The target was an N-acetylmuramoyl-L-alanine amidase domain-containing protein from Lachnospiraceae, or possibly one domain of it.

Target sequence: MSICRGIAGRRGKNPVGIFIHNGADSQNATAAYYRNYLQNANLENGFAHYYVCSDGILQAEDDENCAWHCGDTSGNLNYLGIETCQSMGDLDVFKANEEKALQLAAEKCKQYGIVPNESTIMLHQEVFATACPHRSVEIHGGAAQTKAYFINRIKELVGESQSASADQEGENEEMRCLFTVEGKGAVYYFDGQKVITLGHPDELKIIQKIYKDNNGKDIPCYKWSPKAPWYARLMSVIYSKETTSI

Starting minibinder sequence: VPKFSEERRERFRRNQRRNAYRAVAFLRRRFHANPGAGREIRDMARRLRKAFPDDPVLRALLAELEAEIRRR

Backbone model:
């Protein structure tokens, strides 16, 4: 029997997403503390499925049951609530708890087939007038930045066991470049599969920014000559007939 | 409607008001740590005021916070 004894009812289906909360609690708010607290608490004041603390993770309620964690009917019914504890305590302890909470969220995403995105990874303040997750929002520079950080970190954690699959997709991205041809005024973009003529300066700026943001370096840009027509060789390779036997 | 149902609802409202006061304290701490967050903090303050329109304590706490943000 769970600590919360199914008091909020059964969901009757898998969760469709996860809320990442902060406990607004002291350094003393350990898993041992919450185990004792929840047994005697008025659970109508709220509770989460999990409490992620410096001494471990307490599971307070079964995933198949609801929890009263966010003050929104759909959020309580359909989402797991993960509390990141000790958010008023030591910064390094809280940061470790946050990372463990995101690891737990990644495990649940894999378990239930949840794709991490803006609908499935939620902050409490998105559905209720609250500062929660207050410490995460402070650390990550705002609510939008916190949500993006949570989503991206959870994606990374889900994908760490799938790195071999990502290598094929990465090859196409690493082939991306810009080029110009001497005697022509256009900028060309090779996206890894095809060559596109850029028609507006903003198109160039967007490609350069996205590439740099994603890769930490400027997109390669080549200036090719009609005397050494590498662009023609590139086009020949791109549109070559696939080799089906040797 | 059972009596404990009304008592339960009143305890819930009291807890939500206390949580709102705590939220103002967190917003103030956040503003002191990062004055550049003033716009986002004012947006949350507006949401809190809308959620508890008849709470004079919360209104006073929010007014103090908003005045502090304007001085920067």
């Amino acid at each position: 029997m769970s600590i919360c004894r199914g008091i909020a009812g059964r969901r009757g289906k898998n969760p469709v997403g996860i809320f990442i909360h902060n406990g607004a609690d002291s350094q003393n708010a350990t898993a041992a503390y919450y185990r004792n607290y929840l047994q005697n608490a008025n659970l109508e004041n709220g509770f989460a499925h999990y409490y992620v603390c410096s001494d471990g993770i307490l599971q307070a309620e079964d995933d198949e049951n609801c929890a009263w964690h966010c003050g929104d009917t759909s959020g309580n019914l359909n989402y797991l609530g993960i509390e990141t504890c000790q958010s008023m305590g030591d910064l390094d302890v809280f940061k470790a708890n946050e990372e463990k909470a995101l690891q737990l969220a990644a495990e649940k995403c894999k378990q239930y087939g949840i794709v991490p995105n803006e609908s499935t990874i939620m902050l409490h303040q998105e559905v209720f007038a609250t500062a929660c997750p207050h410490r995460s929002v402070e650390i990550h520079g705002g609510a939008a930045q916190t949500k993006a950080y949570f989503i991206n970190r959870i994606k990374e954690l889900v994908g760490e066991s799938q790195s071999a699959s990502a290598d094929q997709e990465g090859e196409n991205e690493e082939m991306r470049c810009l080029f110009t041809v001497e005697g022509k005024g256009a900028v060309y973009y090779f996206d890894g599969q095809k060559v596109i003529t850029l028609g507006h300066p903003d198109e160039l700026k967007i490609i350069q920014k996205i590439y740099k943001d994603n890769n930490g370096k400027d997109i390669p840009c080549y200036k090719w000559s009609p005397k050494a027509p590498w662009y023609a060789r590139l086009m020949s390779v791109i549109y070559s007939k696939e080799t089906t036997s040797i | 409607v059972p009596k404990f149902s009304e008592e339960r609802r009143e305890r819930f409202r009291r807890n939500q008001r206390r949580n709102a006061y705590r939220a103002v304290a967190f917003l103030r701490r956040r503003f002191h740590a990062n004055p550049g967050a003033g716009r986002e903090i004012r947006d949350m303050a507006r949401r809190l005021r809308k959620a508890f329109p008849d709470d004079p304590v919360l209104r006073a706490l929010l007014a103090e916070l908003e005045a502090e943000i304007r001085r920067r």

All structures and changes in binding described here were computational predictions, not measured results.

The first candidate, R8H+M44L, was favored by the calculation. In the binder's first helix, R8 had formed a salt bridge with target E44, whereas the more compact histidine lay against both E44 and W68. In the second helix, methionine had touched target Q125, A129 and T130, and leucine kept only T130. Binder P2 also gained contacts with target R10, C66 and L77. Neither mutation could be credited alone, and both entered the baseline.

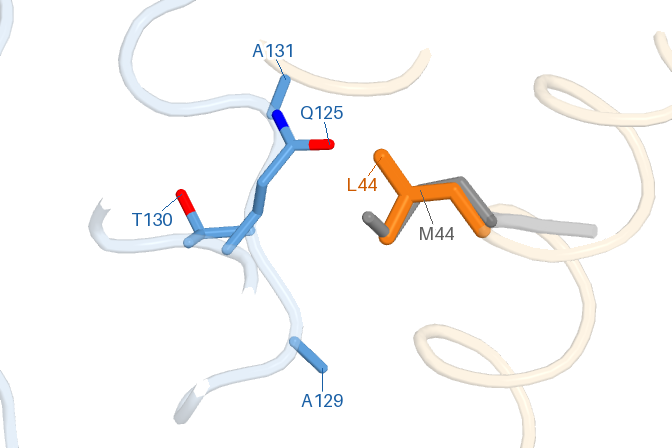
M44L near target Q125, A129, T130 and A131, with the old side chain gray, the new one orange and target residues blue. In every panel, a dashed line is a polar contact in that particular model; some don't hold up in repeat predictions, and the text doesn't count them.

With R13F, predicted affinity fell. Both side chains rested on target F128 from the first helix, so the ring found no new partner. Meanwhile, binder P2 left target C66 and L77, and binder K3 lost a backbone hydrogen bond to target A8, suggesting a loosened N-terminus.

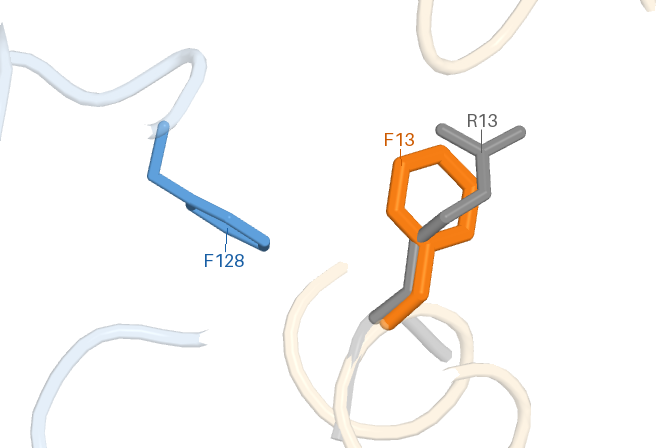
R13F beside target F128.

P2F+F26A was strongly disfavored by the calculation, and the binder could no longer be placed reliably. P2 had held the N-terminal loop against target R10, C66 and L77, while F26, in the first helix, had covered target A24, M88, A131 and H134. Crowding from the new ring or a hollow left by alanine might have been responsible.

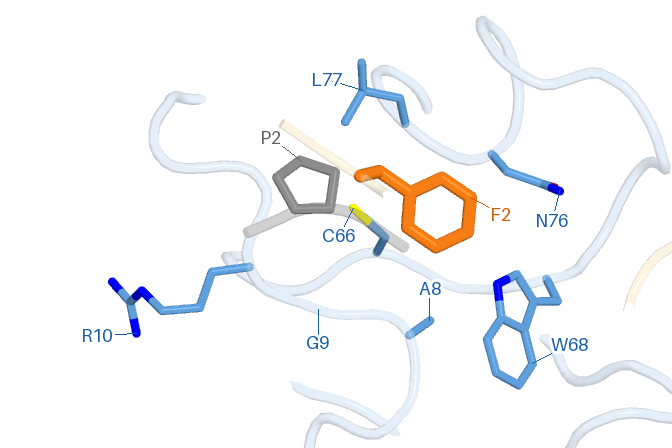
P2F among target A8, G9, R10, C66, W68, N76 and L77.

Predicted affinity decreased sharply for F26L+L48F. Leucine at 26 kept target M88, A131 and H134 but missed A24. In the second helix, phenylalanine at 48 extended from target A129 to T130. Despite some new packing by that helix, binder K3 lost backbone hydrogen bonds to target A8 and W68, and binder F4 left target G71.

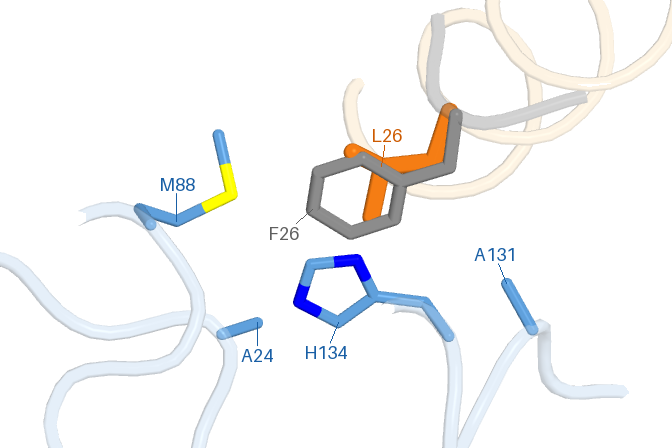
F26L with target A24, M88, A131 and H134.

F12Y+L48F also lowered predicted affinity. In the first helix, F12 had nestled among target G46, H69, C70, G71, H124 and F128. Tyrosine gave up H69 and H124 and picked up N45, while F48 again reached target T130. Binder R29 and R30 lost packing against target E138, and the baseline stayed unchanged.

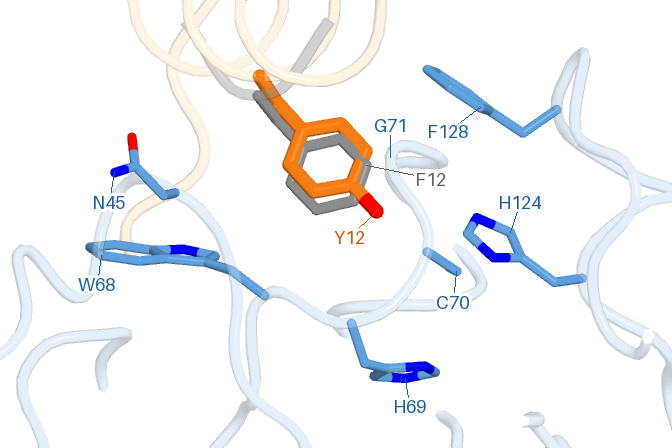
F12Y amid target N45, W68, H69, C70, G71, H124 and F128.

For R29D+E40Q, predicted affinity fell steeply, and no dependable binding arrangement emerged. R29, in the first helix, had formed a salt bridge with target E138, despite lying near target R135. Aspartate would put like charges together at E138. The other mutation neutralized E40, which had hydrogen-bonded from the second helix to the backbone of target A143. Either could have contributed.

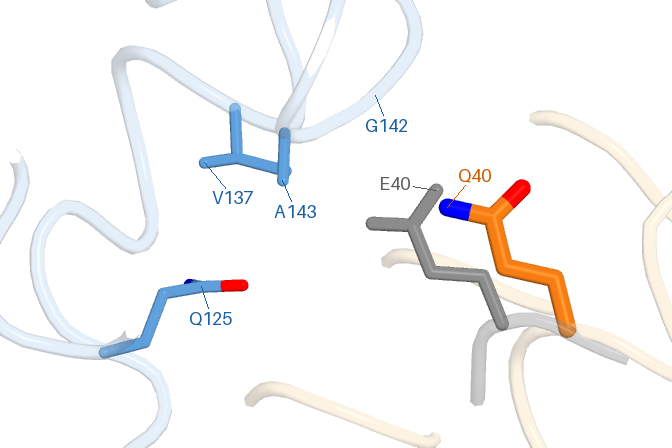
E40Q laid onto the baseline's pose, near target Q125, V137, G142 and A143.

Predicted affinity rose with F12Y+F52W. Y12 touched target N45, C70, G71 and F128. In the loop after the second helix, F52 had made no lasting contact, but the larger tryptophan reached target F128. Since F12Y had also appeared in a disfavored pair, this new aromatic contact was a plausible source of the gain, though it was not tested alone. Both mutations joined the baseline.

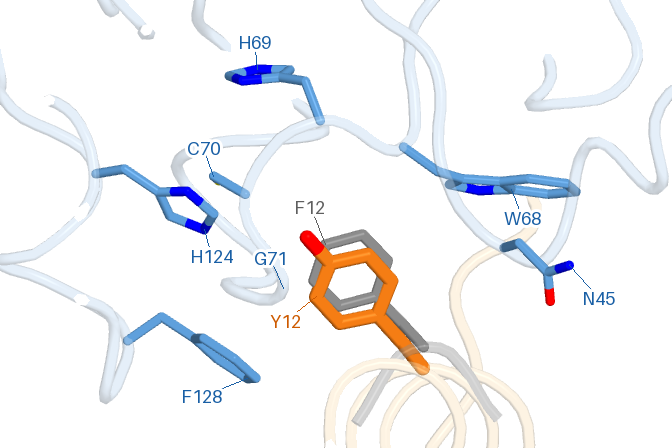
F12Y with target N45, W68, H69, C70, G71, H124 and F128.

A25G left predicted affinity essentially unchanged. Neither residue engaged the target steadily from this spot in the first helix, and glycine's usual cost to helix stability did not show. The baseline kept alanine.

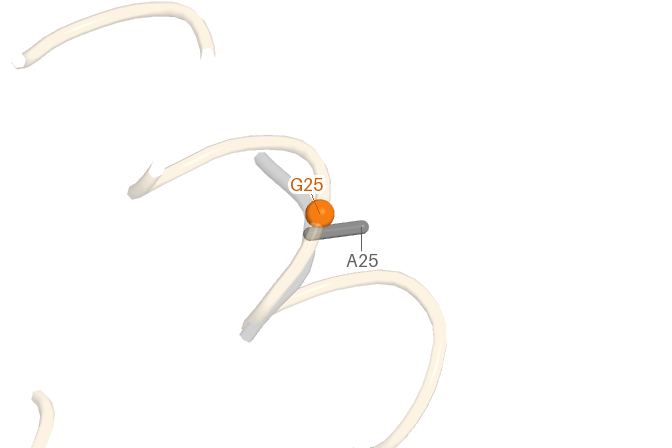
A25G, with no target residue close enough to draw.

The calculation strongly disfavored E40L. Leucine's side chain could not replace glutamate's hydrogen bond to the backbone of target A143, and it leaned on target E138 instead. The binder shifted, its P2 leaving target C66 and L77 and its F4 leaving target T73. This suggested that the polar contact helped position the whole binder.

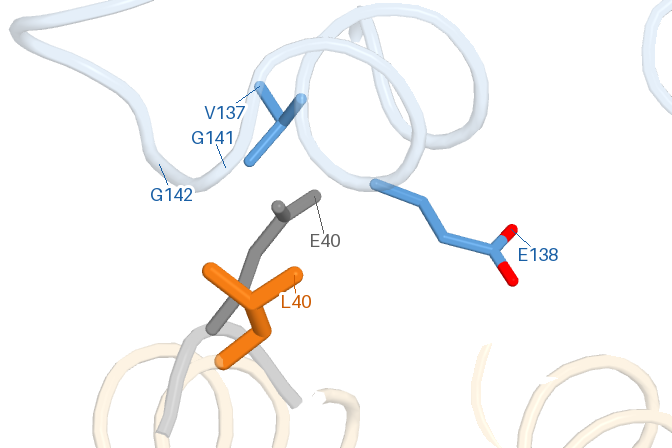
E40L near target V137, E138, G141 and G142, with the old binder laid onto the new pose.

F26L alone made little difference to predicted affinity and was not kept. Leucine again retained target M88, A131 and H134 without A24. Binder L27 now touched target A131, perhaps compensating, and binder L44 traded target T130 for Q125. A smaller hydrophobic side chain therefore sufficed at 26, at least in this baseline.

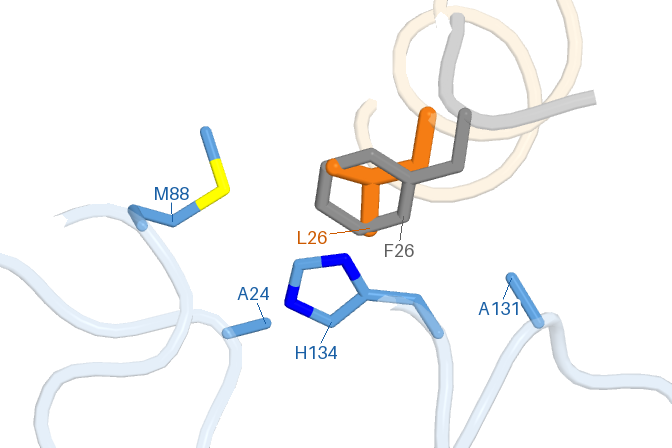
F26L beside target A24, M88, A131 and H134.

Predicted affinity held about steady with Q16H, which was also set aside. In the first helix, glutamine had hydrogen-bonded to the backbone of target N45 and rested on target F128. Histidine kept only the packing, so that hydrogen bond appeared dispensable.

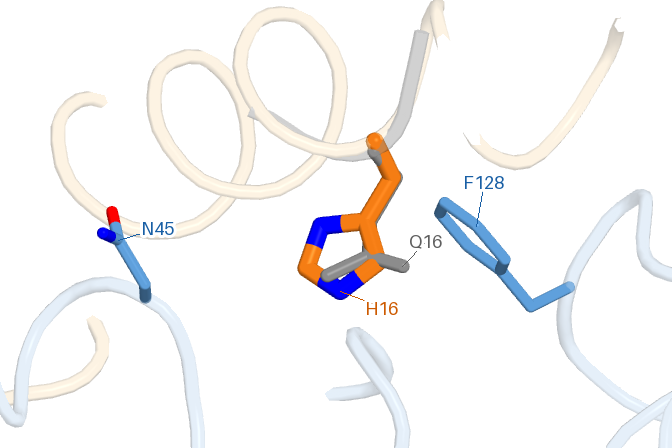
Q16H near target N45 and F128.

R30L caused a large decrease in predicted affinity, leaving the binder's placement uncertain. R30, late in the first helix, had lain against target V137. Leucine might seem a natural partner for valine, but the acidic target E138 was next door. Arginine probably suited this site by offering both a long aliphatic stem and a positive tip.

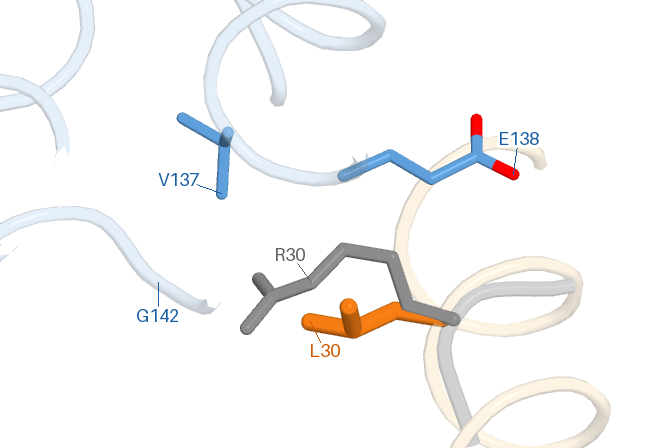
R30L laid onto the baseline's pose, beside target V137, E138 and G142.

With Y12M, predicted affinity dropped markedly. Tyrosine's contacts with target N45, C70, G71 and F128 disappeared, and methionine merely grazed target E44. Binder P2 also left target C66 and L77. The site seemed to need a broad, flat ring, which phenylalanine and tyrosine had both supplied.

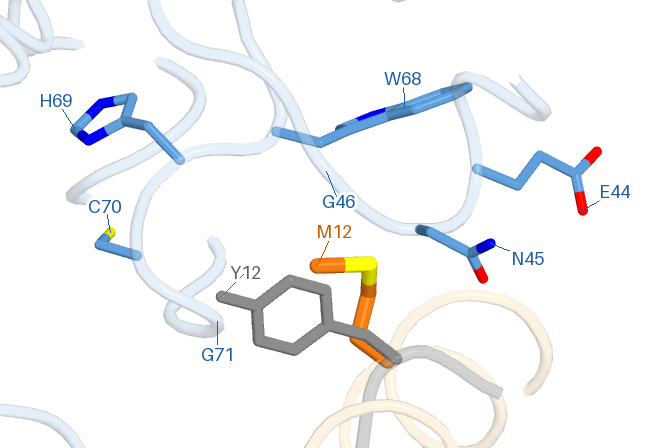
Y12M among target E44, N45, G46, W68, H69, C70 and G71.

E6P increased predicted affinity and entered the baseline. Neither residue made a lasting target contact, but their neighbors rearranged. Binder K3 gained a hydrogen bond to the backbone of target R10 and packing on target L77, and binder H8 hydrogen-bonded to the backbone of target E44. Binder P2 released target C66 and L77, and binder F4 left target N76. Proline often fits the start of a helix, and here it may have steadied the first helix and the loop before it.

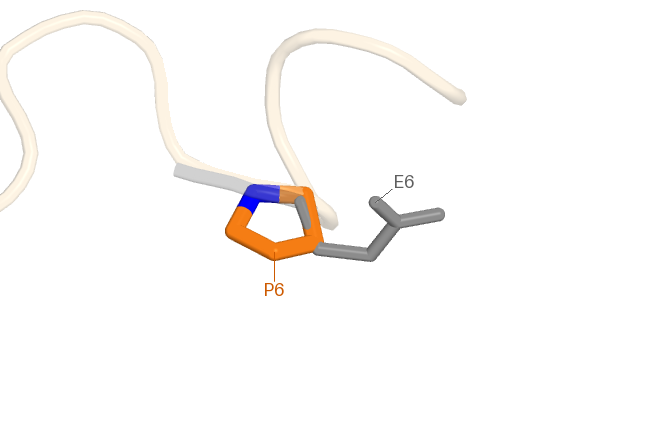
E6P, with no target residue near enough to draw.

H8R+R30L was heavily disfavored by the calculation, which gave no trustworthy complex. H8 had engaged target E44 and W68, and R30 had touched target V137 and E138. R30L had already caused a similar collapse alone, so this candidate said little about position 8.

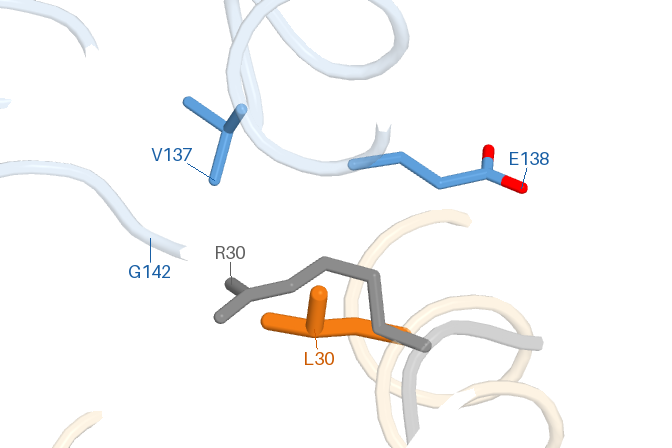
R30L laid onto the baseline's pose, with target V137, E138 and G142.

A33S+L48F barely moved predicted affinity and was not adopted. Serine, late in the first helix, brushed target E138, where alanine had made no steady contact. F48 added target T130, but binder L44 lost it, and binder W52 gained target A129. The extra bulk seemed mostly to redistribute packing.

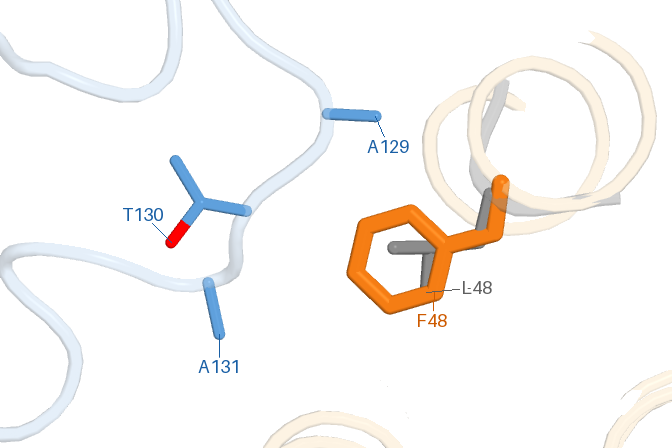
L48F against target A129, T130 and A131.

Predicted affinity decreased with H8R+A63D. Arginine only skimmed target E44 and W68 and lacked histidine's hydrogen bond to the E44 backbone. Position 63, in the third helix, stayed clear of the target. The contacts pointed to position 8, although aspartate could also have destabilized its helix.

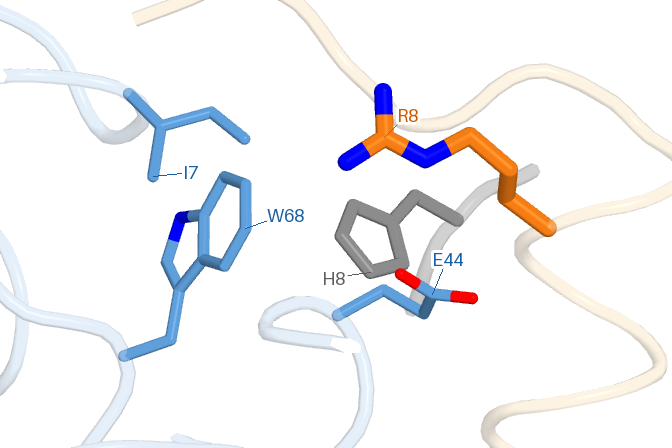
H8R near target I7, E44 and W68, with the old binder laid onto the new pose.

H8Y+Q16Y was disfavored by the calculation despite forming new hydrogen bonds. Y8 kept target W68 and bonded to target N76 and the G71 backbone, but abandoned target E44. Y16 lost the bond to target N45, packed against target H124, F128 and T130, and bonded to T130. Binder F4 moved from target G71 and D72 to C66 and N76, and binder K3 left target L77. The larger rings may have displaced better contacts than they made.

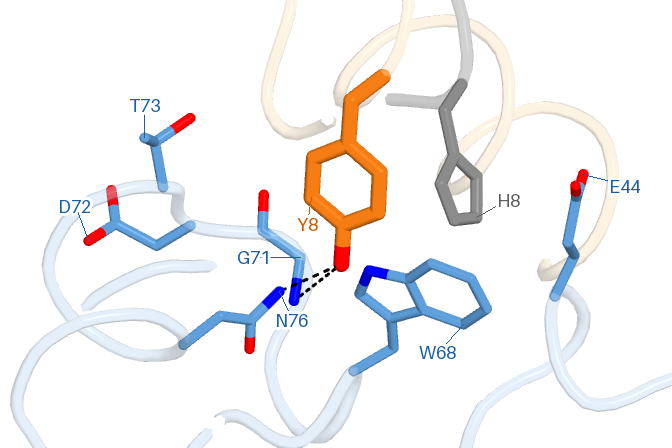
H8Y among target E44, W68, G71, D72, T73 and N76.

The best design overall carried E6P+R8H+F12Y+M44L+F52W. The calculation favored it strongly over the start and modelled its interface with confidence.

Final sequence: VPKFSPEHRERYRRNQRRNAYRAVAFLRRRFHANPGAGREIRDLARRLRKAWPDDPVLRALLAELEAEIRRR

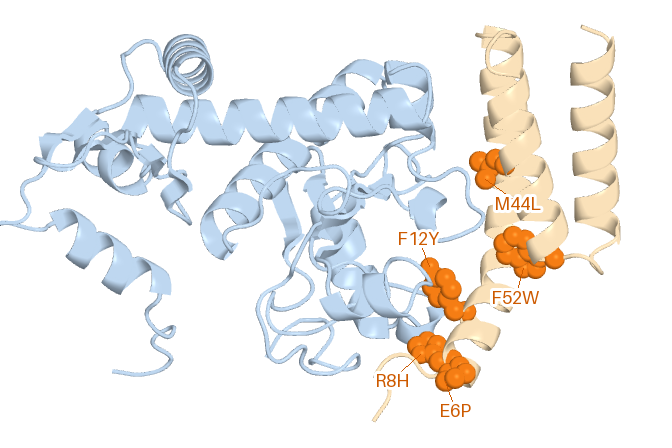
The final complex, with the target pale blue, the binder pale orange and side chains differing from the start as orange spheres.

For this target, the predictions favored a first helix anchored at both ends. Near its start, they favored proline at binder position 6, histidine at 8 against target E44 and W68, and an aromatic ring at 12 against target C70, G71 and F128. Farther along, phenylalanine or leucine at 26 suited target M88, A131 and H134, and arginines at 29 and 30 suited the patch around target V137 and E138. Beyond that helix, the favored design placed glutamate at 40 against the backbone of target A143, leucines at 44 and 48 on target T130 and A129, and tryptophan at 52 on target F128.

The predictions argued most clearly against leucine at binder positions 30 or 40, methionine at 12 and phenylalanine at 13. Replacing H8, or using phenylalanine at 48, never improved predicted affinity, though these were tested only in pairs. Overall, the calculation favored keeping the charged anchors and the ring at 12, and adding bulk only where it left existing contacts in place.